# Substitutions in a minibinder against RibT

The target is RibT from Lactobacillaceae.

Target sequence: MLVKYKNDYEKIAMGLLSFVPDLKPLDHLQTEMALYQNDPEYLLYLWRPADSRDFAGVVGVQVSQDIILVRHISLMPSERGTHQTFMVFDELAKLYPHQKLMGTFETTPLLVKWEKQRGEEPTPPEDDPR

Starting binder sequence: RRRRRRRRMMREFFEEILKAKERLRAAGDDGEERRELEESFEYMMKYFVKFFPDEPEFPALVAILLA

Modelled complex:
């Protein structure tokens, strides 16, 4: 479940974003947070898995009329080996059903894999519709 | 206003495509890293062309990306 950032969540959001290597320096992280806090076209979402009451991820986006640019996505390291990134993208696509999700250099490989596995329904994955 | 924001998004996306191009130039001939970089570059170029063709800077930016 995606939960829109509120300033009550600042410490948790910064903690999750600090896993992004480019945001590890505090001044870079503070600059990124200021976008989400001050500019309505930059939105931050916290992600809570269905089986947890704790936030386990964060996704930052830039929103326009026809594009959602996925700037950063960060999940707790313990969530590796699952398709939780794809769950986040699924929820993001439901939230923005009329925009194209696009990525940065770092997020694009994840989006490419997500589109292949999701398969826009008649995508040609290995005939594994699940 | 809206035009300024779309130009901003185009420029940010251009810079991200440049990162992919520079990494491709630095990559060896090896399969998997290079293949993934090529796929990302092609994906990003496809949507750059789709969403920004009417921007004044678009022809110059595309020329840089394809050089």
């Amino acid at each position: 479940m995606l939960v829109k950032y509120k300033n009550d969540y600042e410490k948790i959001a910064m903690g999750l974003l600090s896993f992004v290597p480019d945001l590890k320096p505090l001044d870079h992280l503070q600059t990124e947070m200021a976008l989400y806090q001050n500019d309505p076209e930059y939105l931050l979402y916290l992600w809570r898995p269905a089986d947890s009451r704790d936030f386990a991820g964060v996704v930052g986006v830039q929103v326009s009329q026809d594009i959602i640019l996925v700037r950063h996505i960060s999940l707790m390291p313990s969530e590796r080996g699952t398709h939780q990134t794809f769950m986040v993208f699924d929820e993001l696509a439901k939230l923005y059903p009329h925009q194209k999700l696009m990525g940065t250099f770092e997020t694009t490989p994840l989006l490419v894999k997500w589109e292949k596995q999701r398969g826009e329904e008649p995508t040609p994955p290995e005939d594994d519709p699940r | 206003r809206r035009r300024r924001r779309r130009r901003r998004m185009m420029r940010e996306f251009f810079e991200e495509i440049l990162k992919a191009k520079e990494r491709l130039r630095a990559a060896g001939d090896d399969g998997e890293e290079r293949r993934e970089l090529e796929e990302s570059f092609e994906y990003m170029m496809k949507y750059f062309v789709k969403f920004f063709p009417d921007e004044p800077e678009f022809p110059a930016l595309v020329a840089i990306l394809l050089a």

All structures are computed, and every gain, loss or preservation of binding is predicted rather than measured.

## Step 1: Glu12Gly + Phe51Trp

Following Glu12Gly + Phe51Trp, the complex shows greatly impaired predicted binding. Glycine gives up Glu12's hydrogen bond to target Tyr42 and salt bridge to target Arg71, and may destabilize the first helix. The bulkier Trp51 retains target Ile67 and Lys100 but loses Asp66 and Met102. The starting design stays.

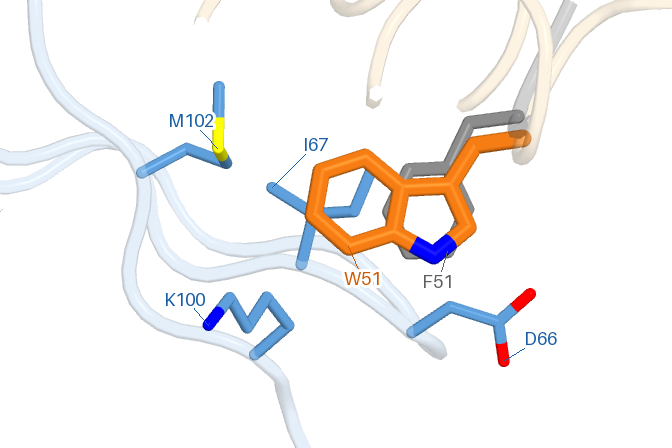
Phe51Trp near target Asp66, Ile67, Lys100 and Met102, with the old side chain gray, the new one orange and target residues blue. The close-ups each come from a single predicted structure, whose polar contacts are dashed; the discussion ignores those that don't recur across predictions.

## Step 2: Glu16Ser + Lys19Arg

With Glu16Ser + Lys19Arg, predicted binding stays about where it was. Ser16 preserves glutamate's contact with target Thr104 and hydrogen bond to the Phe105 backbone, suggesting that a small polar group suffices. Arg19 adds a salt bridge to target Glu106, while binder Glu12 loses its hydrogen bond. Neither substitution is kept.

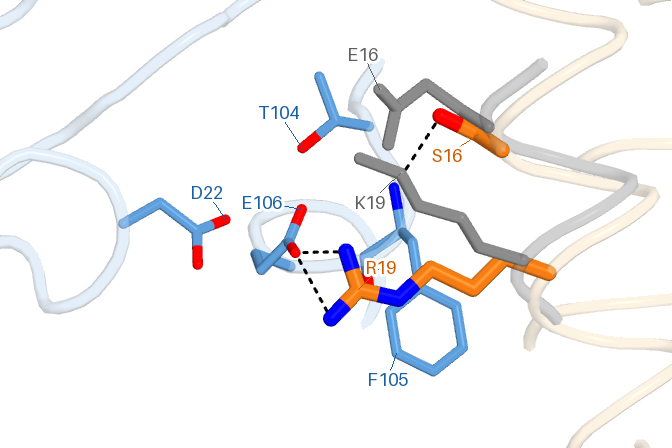
Glu16Ser + Lys19Arg near target Asp22, Thr104, Phe105 and Glu106.

## Step 3: Phe13Tyr + Lys19Arg

The binder with Phe13Tyr + Lys19Arg is predicted to outbind the starting design. Tyr13 lies against target Leu69 and Met102, as phenylalanine did. Arg19 still touches target Phe105 and adds salt bridges to Asp22 and Glu106. These may help, although arginine brought no net gain in step 2. Both substitutions are carried forward.

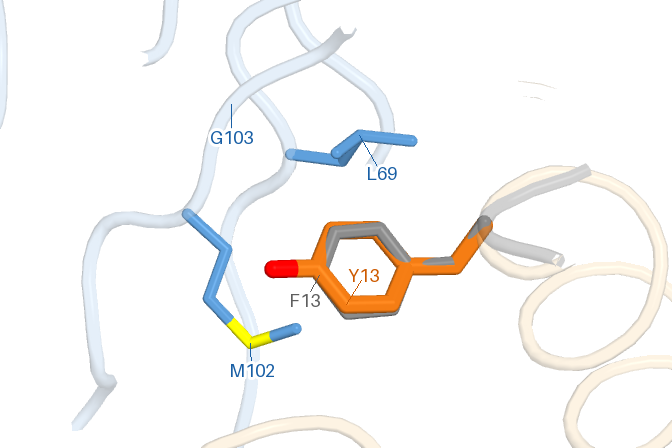
Phe13Tyr near target Leu69, Met102 and Gly103.

## Step 4: Glu12Arg + Glu16Leu

Glu12Arg + Glu16Leu ranks below the best design so far in predicted binding. Arg12 replaces the salt bridge to target Arg71 with a probably repulsive pairing of positive charges. Leu16 touches target Leu69 and Thr104, but its side chain cannot hydrogen-bond to the Phe105 backbone. The pair is dropped.

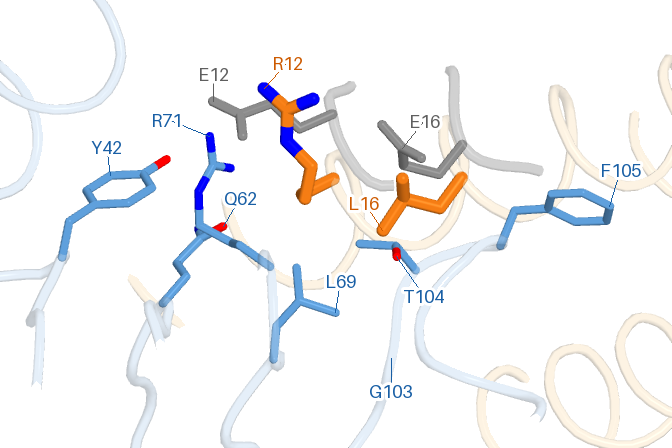
Glu12Arg + Glu16Leu near target Tyr42, Leu69, Arg71, Thr104 and Phe105.

## Step 5: Tyr13Trp + Arg23Glu + Glu36Leu + Tyr43Arg

With these substitutions in place, the binder is predicted to fall far short of the best design so far. Arg43 pairs with target Glu115 but brings positive charge close to Lys100, which tyrosine hydrogen-bonded. Trp13 loses target Leu69, and Leu36 trades a salt bridge to target Lys113 for nonpolar contacts. Glu23 still touches target Phe105. None is kept.

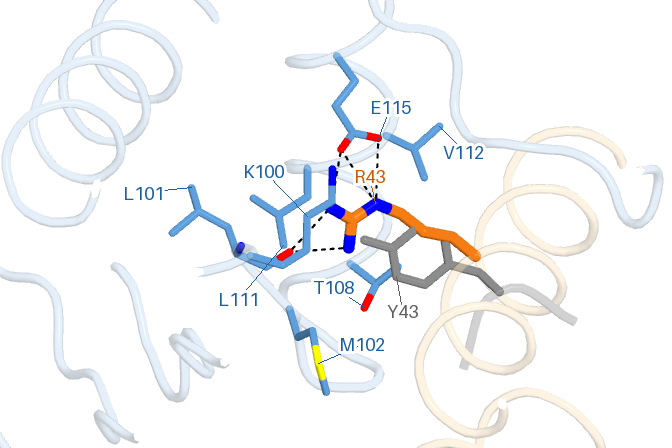
Tyr43Arg near target Lys100, Thr108, Val112 and Glu115.

## Step 6: Arg8Tyr + Glu39Asp + Met44Tyr + Tyr47Ile

This variant is computed to be a far weaker binder and is discarded. It cannot be placed reliably on the target, so its contacts are unknown. Previously, Arg8 formed salt bridges with target Asp39 and Glu41, and binder Glu39 with target Lys116. Met44 and Tyr47 covered target Thr104, Phe105, Thr108, Lys100 and Met102.

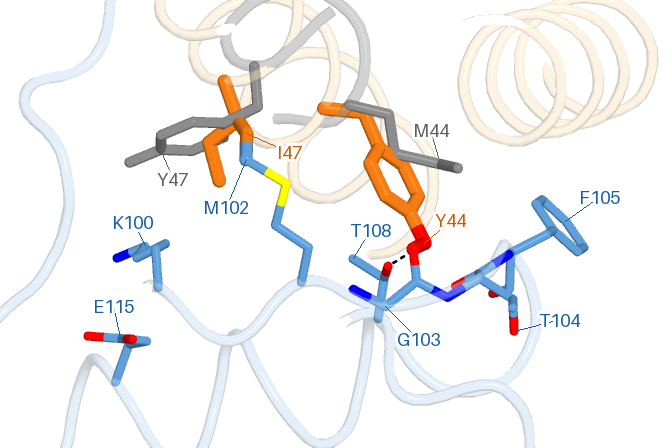
Met44Tyr + Tyr47Ile near target Lys100, Met102, Thr104 and Thr108.

## Step 7: Arg6Glu + Arg8Thr + Glu39Ile + Phe52Tyr

Following these substitutions, modelled binding is severely impaired. Positions 6 and 8 lose their salt bridges to target Asp66, Asp39 and Glu41. Ile39 cannot pair with target Lys116 and only grazes Val112, while Tyr52 maintains the contact with target Ile67. Lost charge complementarity is a plausible cause, and the set is dropped.

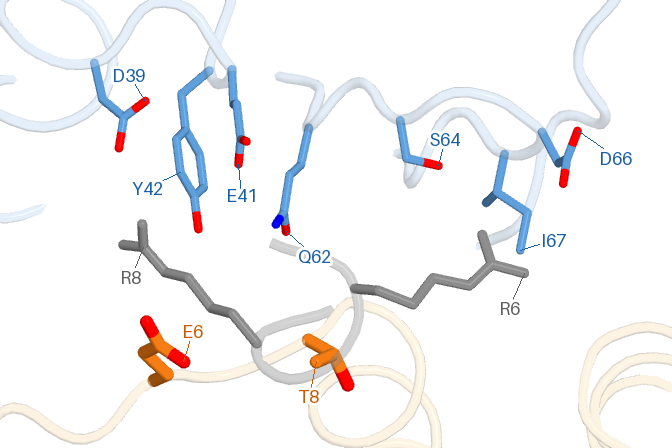
Arg6Glu + Arg8Thr near target Asp39, Glu41, Tyr42 and Asp66.

## Step 8: Met9Ile + Ser40Tyr

For Met9Ile + Ser40Tyr, predicted binding holds about level. Ile9 keeps methionine's contacts with target Gln62, Ser64 and Ile67 and adds Val63. Tyr40 rests against target Thr108, Pro109 and Val112, a surface serine hardly reached. Binder Arg8 loses target Tyr42 and binder Tyr13 loses target Leu69, possibly offsetting these additions. Neither substitution is adopted.

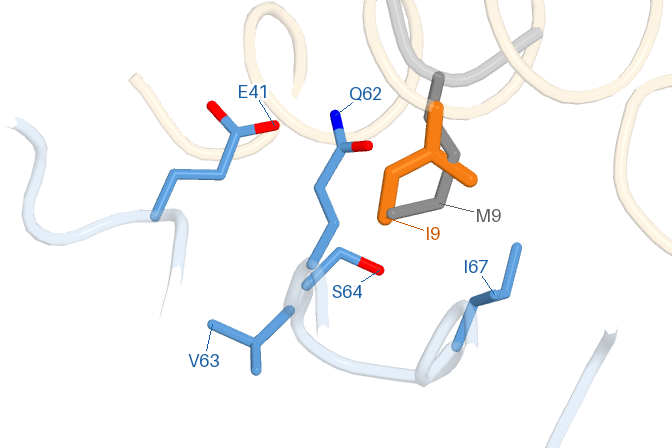
Met9Ile near target Gln62, Val63, Ser64 and Ile67.

## Step 9: Met44Phe + Tyr47His

The binder with Met44Phe + Tyr47His is expected to bind far more weakly than the best design so far, and is rejected. Phe44 still meets target Thr104, Phe105 and Thr108, and His47 still meets target Lys100 and Met102. Binder Tyr43 loses its hydrogen bond to Lys100, but the contacts hardly explain so large a drop.

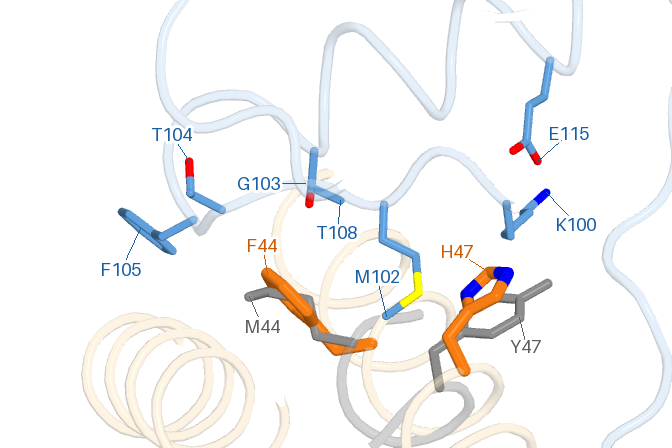
Met44Phe + Tyr47His near target Lys100, Met102, Thr104 and Thr108.

## Step 10: Ala20Asp + Leu37Phe

Ala20Asp + Leu37Phe ranks far lower in predicted binding and is not kept. No dependable bound structure emerges. Both original residues touched target Phe105, so a charge beside that ring, or crowding from phenylalanine, may be responsible.

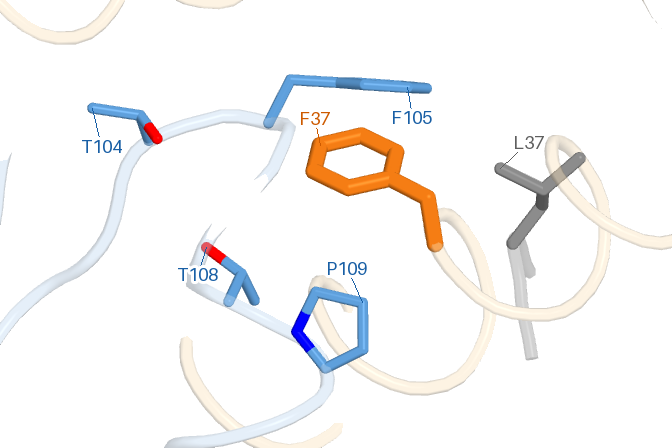
Leu37Phe near target Thr104, Phe105, Thr108 and Pro109.

## Step 11: Glu16Pro + Tyr47Asp + Phe51Thr + Phe52Ser

With this set in place, predicted binding falls far below that of the best design so far, which stays. The binder's placement is uncertain. Proline may distort the first helix where Glu16 met target Phe105, and the other substitutions remove the aromatic rings covering target Ile67, Lys100 and Met102.

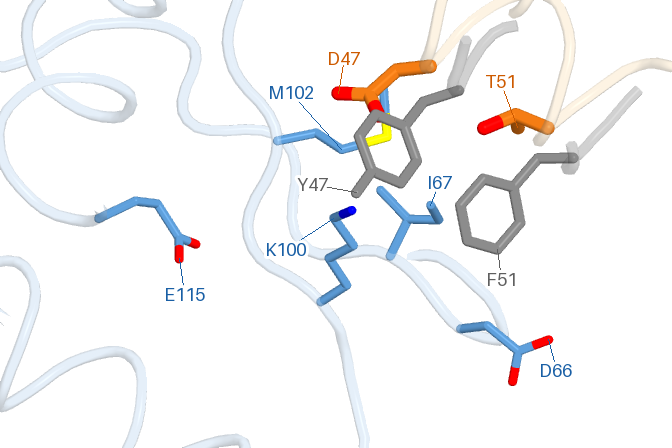
Tyr47Asp + Phe51Thr near target Asp66, Ile67, Lys100 and Met102.

## Step 12: Arg19Lys + Arg23Leu

By the model's reckoning, the Arg19Lys + Arg23Leu variant binds about as well as the best design so far. Both positions still touch target Phe105, but Lys19 lacks the salt bridges to target Asp22 and Glu106. Those bridges therefore appear dispensable, unless Leu23 compensates. The arginines stay.

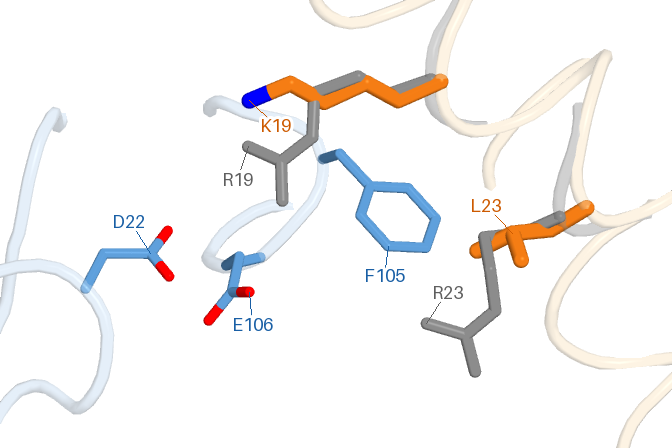
Arg19Lys + Arg23Leu near target Asp22, Phe105 and Glu106.

## Step 13: Arg8Pro + Met9Gln

Following Arg8Pro + Met9Gln, predicted binding is heavily impaired. Pro8 loses arginine's contacts with target Asp39, Glu41 and Tyr42 and probably disturbs the helix. The polar Gln9 hydrogen-bonds to target Ser64 but leaves hydrophobic Ile67. Binder Arg6 also loses its salt bridge to target Asp66. Both substitutions are dropped.

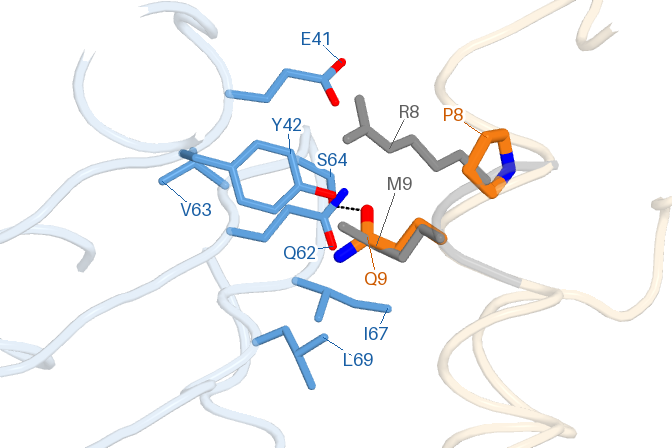
Arg8Pro + Met9Gln near target Glu41, Tyr42, Ser64 and Ile67.

## Step 14: Arg2Asp + Met9Ile + Glu12Ile + Ala20Tyr

With these substitutions, predicted binding gets better. Where Arg2 made no lasting contact, Asp2 touches target Ser64 and hydrogen-bonds to the Gln65 backbone, despite the like charge of nearby Asp66. Ile9 retains target Gln62 and Ile67. Ile12 exchanges polar bonds to target Tyr42 and Arg71 for hydrophobic contact with Leu69. Tyr20 touches target Phe105, as alanine did, and adds a hydrogen bond to its backbone.

The new contacts apparently outweigh the losses, which include binder Arg8's bonds to target Asp39 and Tyr42. No substitution can be credited alone, and all are carried forward.

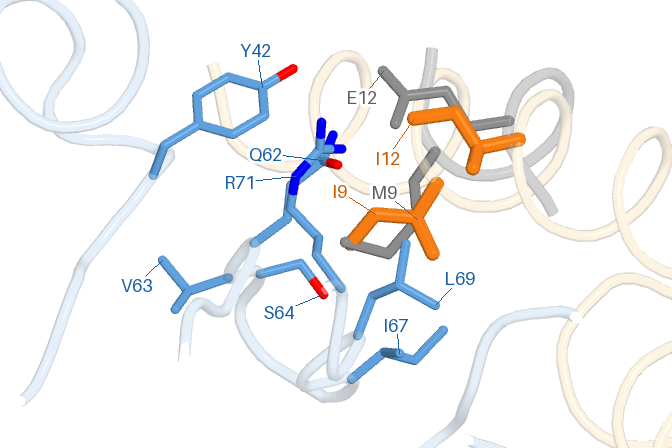
Met9Ile + Glu12Ile near target Gln62, Ile67, Leu69 and Arg71.

## Step 15: Glu16Ser + Tyr47Asn

The binder with Glu16Ser + Tyr47Asn roughly matches the best design so far in predicted binding. Ser16 again preserves the hydrogen bond to the target Phe105 backbone. Asn47 only brushes target Lys100, against which tyrosine rested, suggesting that this ring is not essential. Neither is kept.

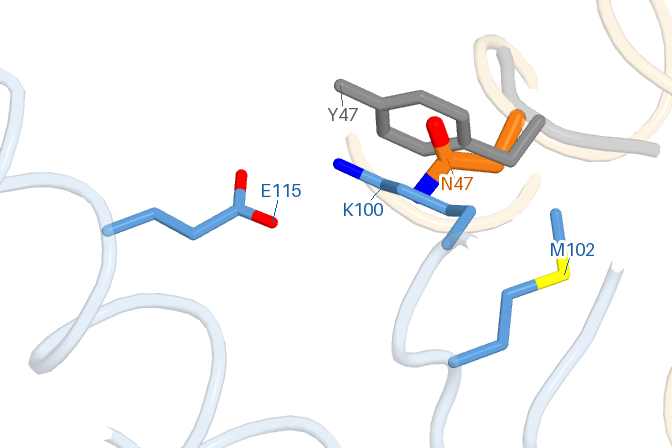
Tyr47Asn near target Lys100, Met102 and Glu115.

## Step 16: Glu16Ser + Tyr43Val

Glu16Ser + Tyr43Val ranks about level in predicted binding and is not adopted. Ser16 behaves as before. Val43 retains only target Val112, giving up Thr108 and hydrogen bonds to Lys100 and Glu115. Binder Tyr47 now hydrogen-bonds to Lys100, which may compensate.

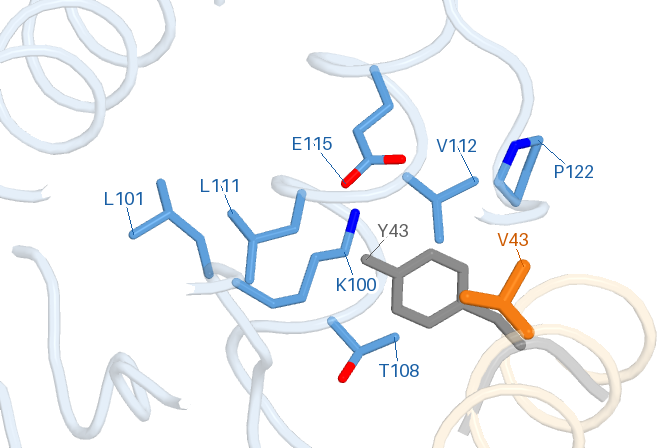
Tyr43Val near target Lys100, Thr108, Val112 and Glu115.

## Step 17: Ser40His + Tyr43Val + Tyr47Asn + Phe58Gly

With this set in place, the binder is predicted to underperform the best design so far. His40 gains contact with target Thr108, Pro109 and Val112, but neither Val43 nor Asn47 engages target Lys100. Losing both tyrosines may cost more than losing either. Position 58 makes no stable target contact before or after, though glycine could loosen the third helix. The set is dropped.

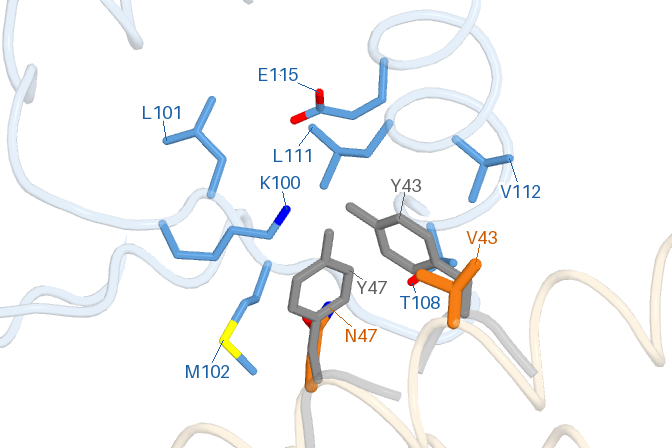
Tyr43Val + Tyr47Asn near target Lys100, Met102, Val112 and Glu115.

## Step 18: Asp2Glu + Ile9Pro + Glu16Gln + Tyr20Leu

This variant is modelled as a much weaker binder and is rejected. Glu2 loses hold of target Ser64 and Gln65, while Pro9 leaves target Gln62 and Ile67 and may kink the helix. Gln16 keeps its hydrogen bond to the target Phe105 backbone, whereas Leu20 touches Phe105 without one.

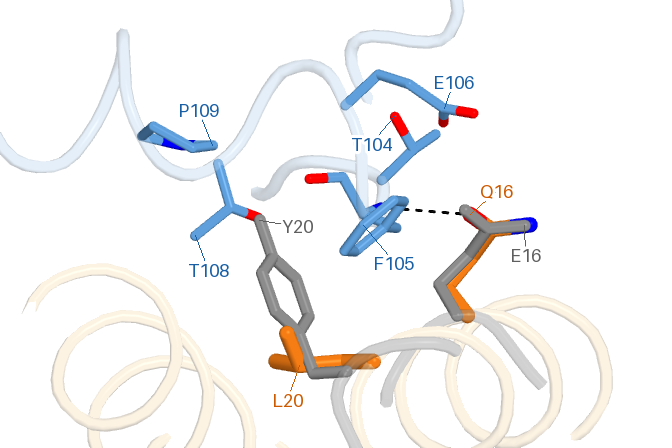
Glu16Gln + Tyr20Leu near target Thr104, Phe105 and Glu106.

## Overall design and target preferences

The best design overall comes from step 14 and carries Arg2Asp + Met9Ile + Glu12Ile + Phe13Tyr + Lys19Arg + Ala20Tyr. It is predicted to bind better than the start, with a confidently modelled interface.

Final binder sequence: RDRRRRRRIMRIYFEEILRYKERLRAAGDDGEERRELEESFEYMMKYFVKFFPDEPEFPALVAILLA

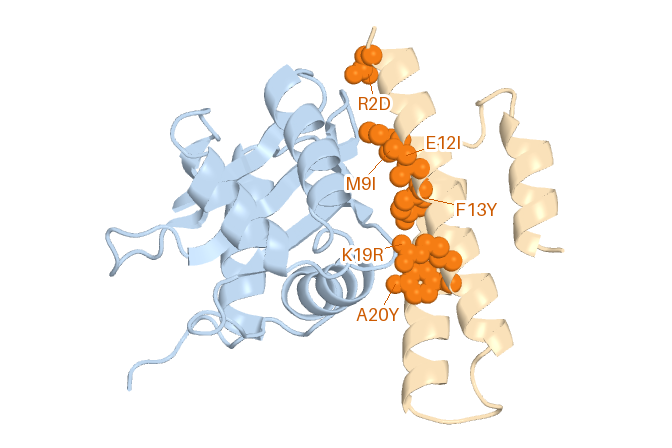
The final complex, with the target pale blue, the binder pale orange and side chains that differ from the start as orange spheres.

The predictions favor nonpolar cover over target Ile67, Leu69 and Met102, supplied by isoleucines at binder positions 9 and 12 and aromatic rings at 13, 51 and 52. Around target Thr104 and Phe105, they favor a hydrogen-bonding side chain at binder position 16, with Tyr20 and Met44 alongside. At least one of binder Tyr43 and Tyr47 appears useful against target Lys100. At the edges, the best design pairs its Arg6, Arg8 and Glu39 with target Asp66, Glu41 and Lys116, and its Asp2 with the target Gln65 backbone. Binder positions 19 and 23 appear more tolerant.

Because substitutions come in groups, the cautions are inferences. The predictions disfavor proline or glycine within the binder's helices, positive charge facing target Arg71 or Lys100, aspartate at binder position 20, and bulkier replacements at 37, 44 and 51.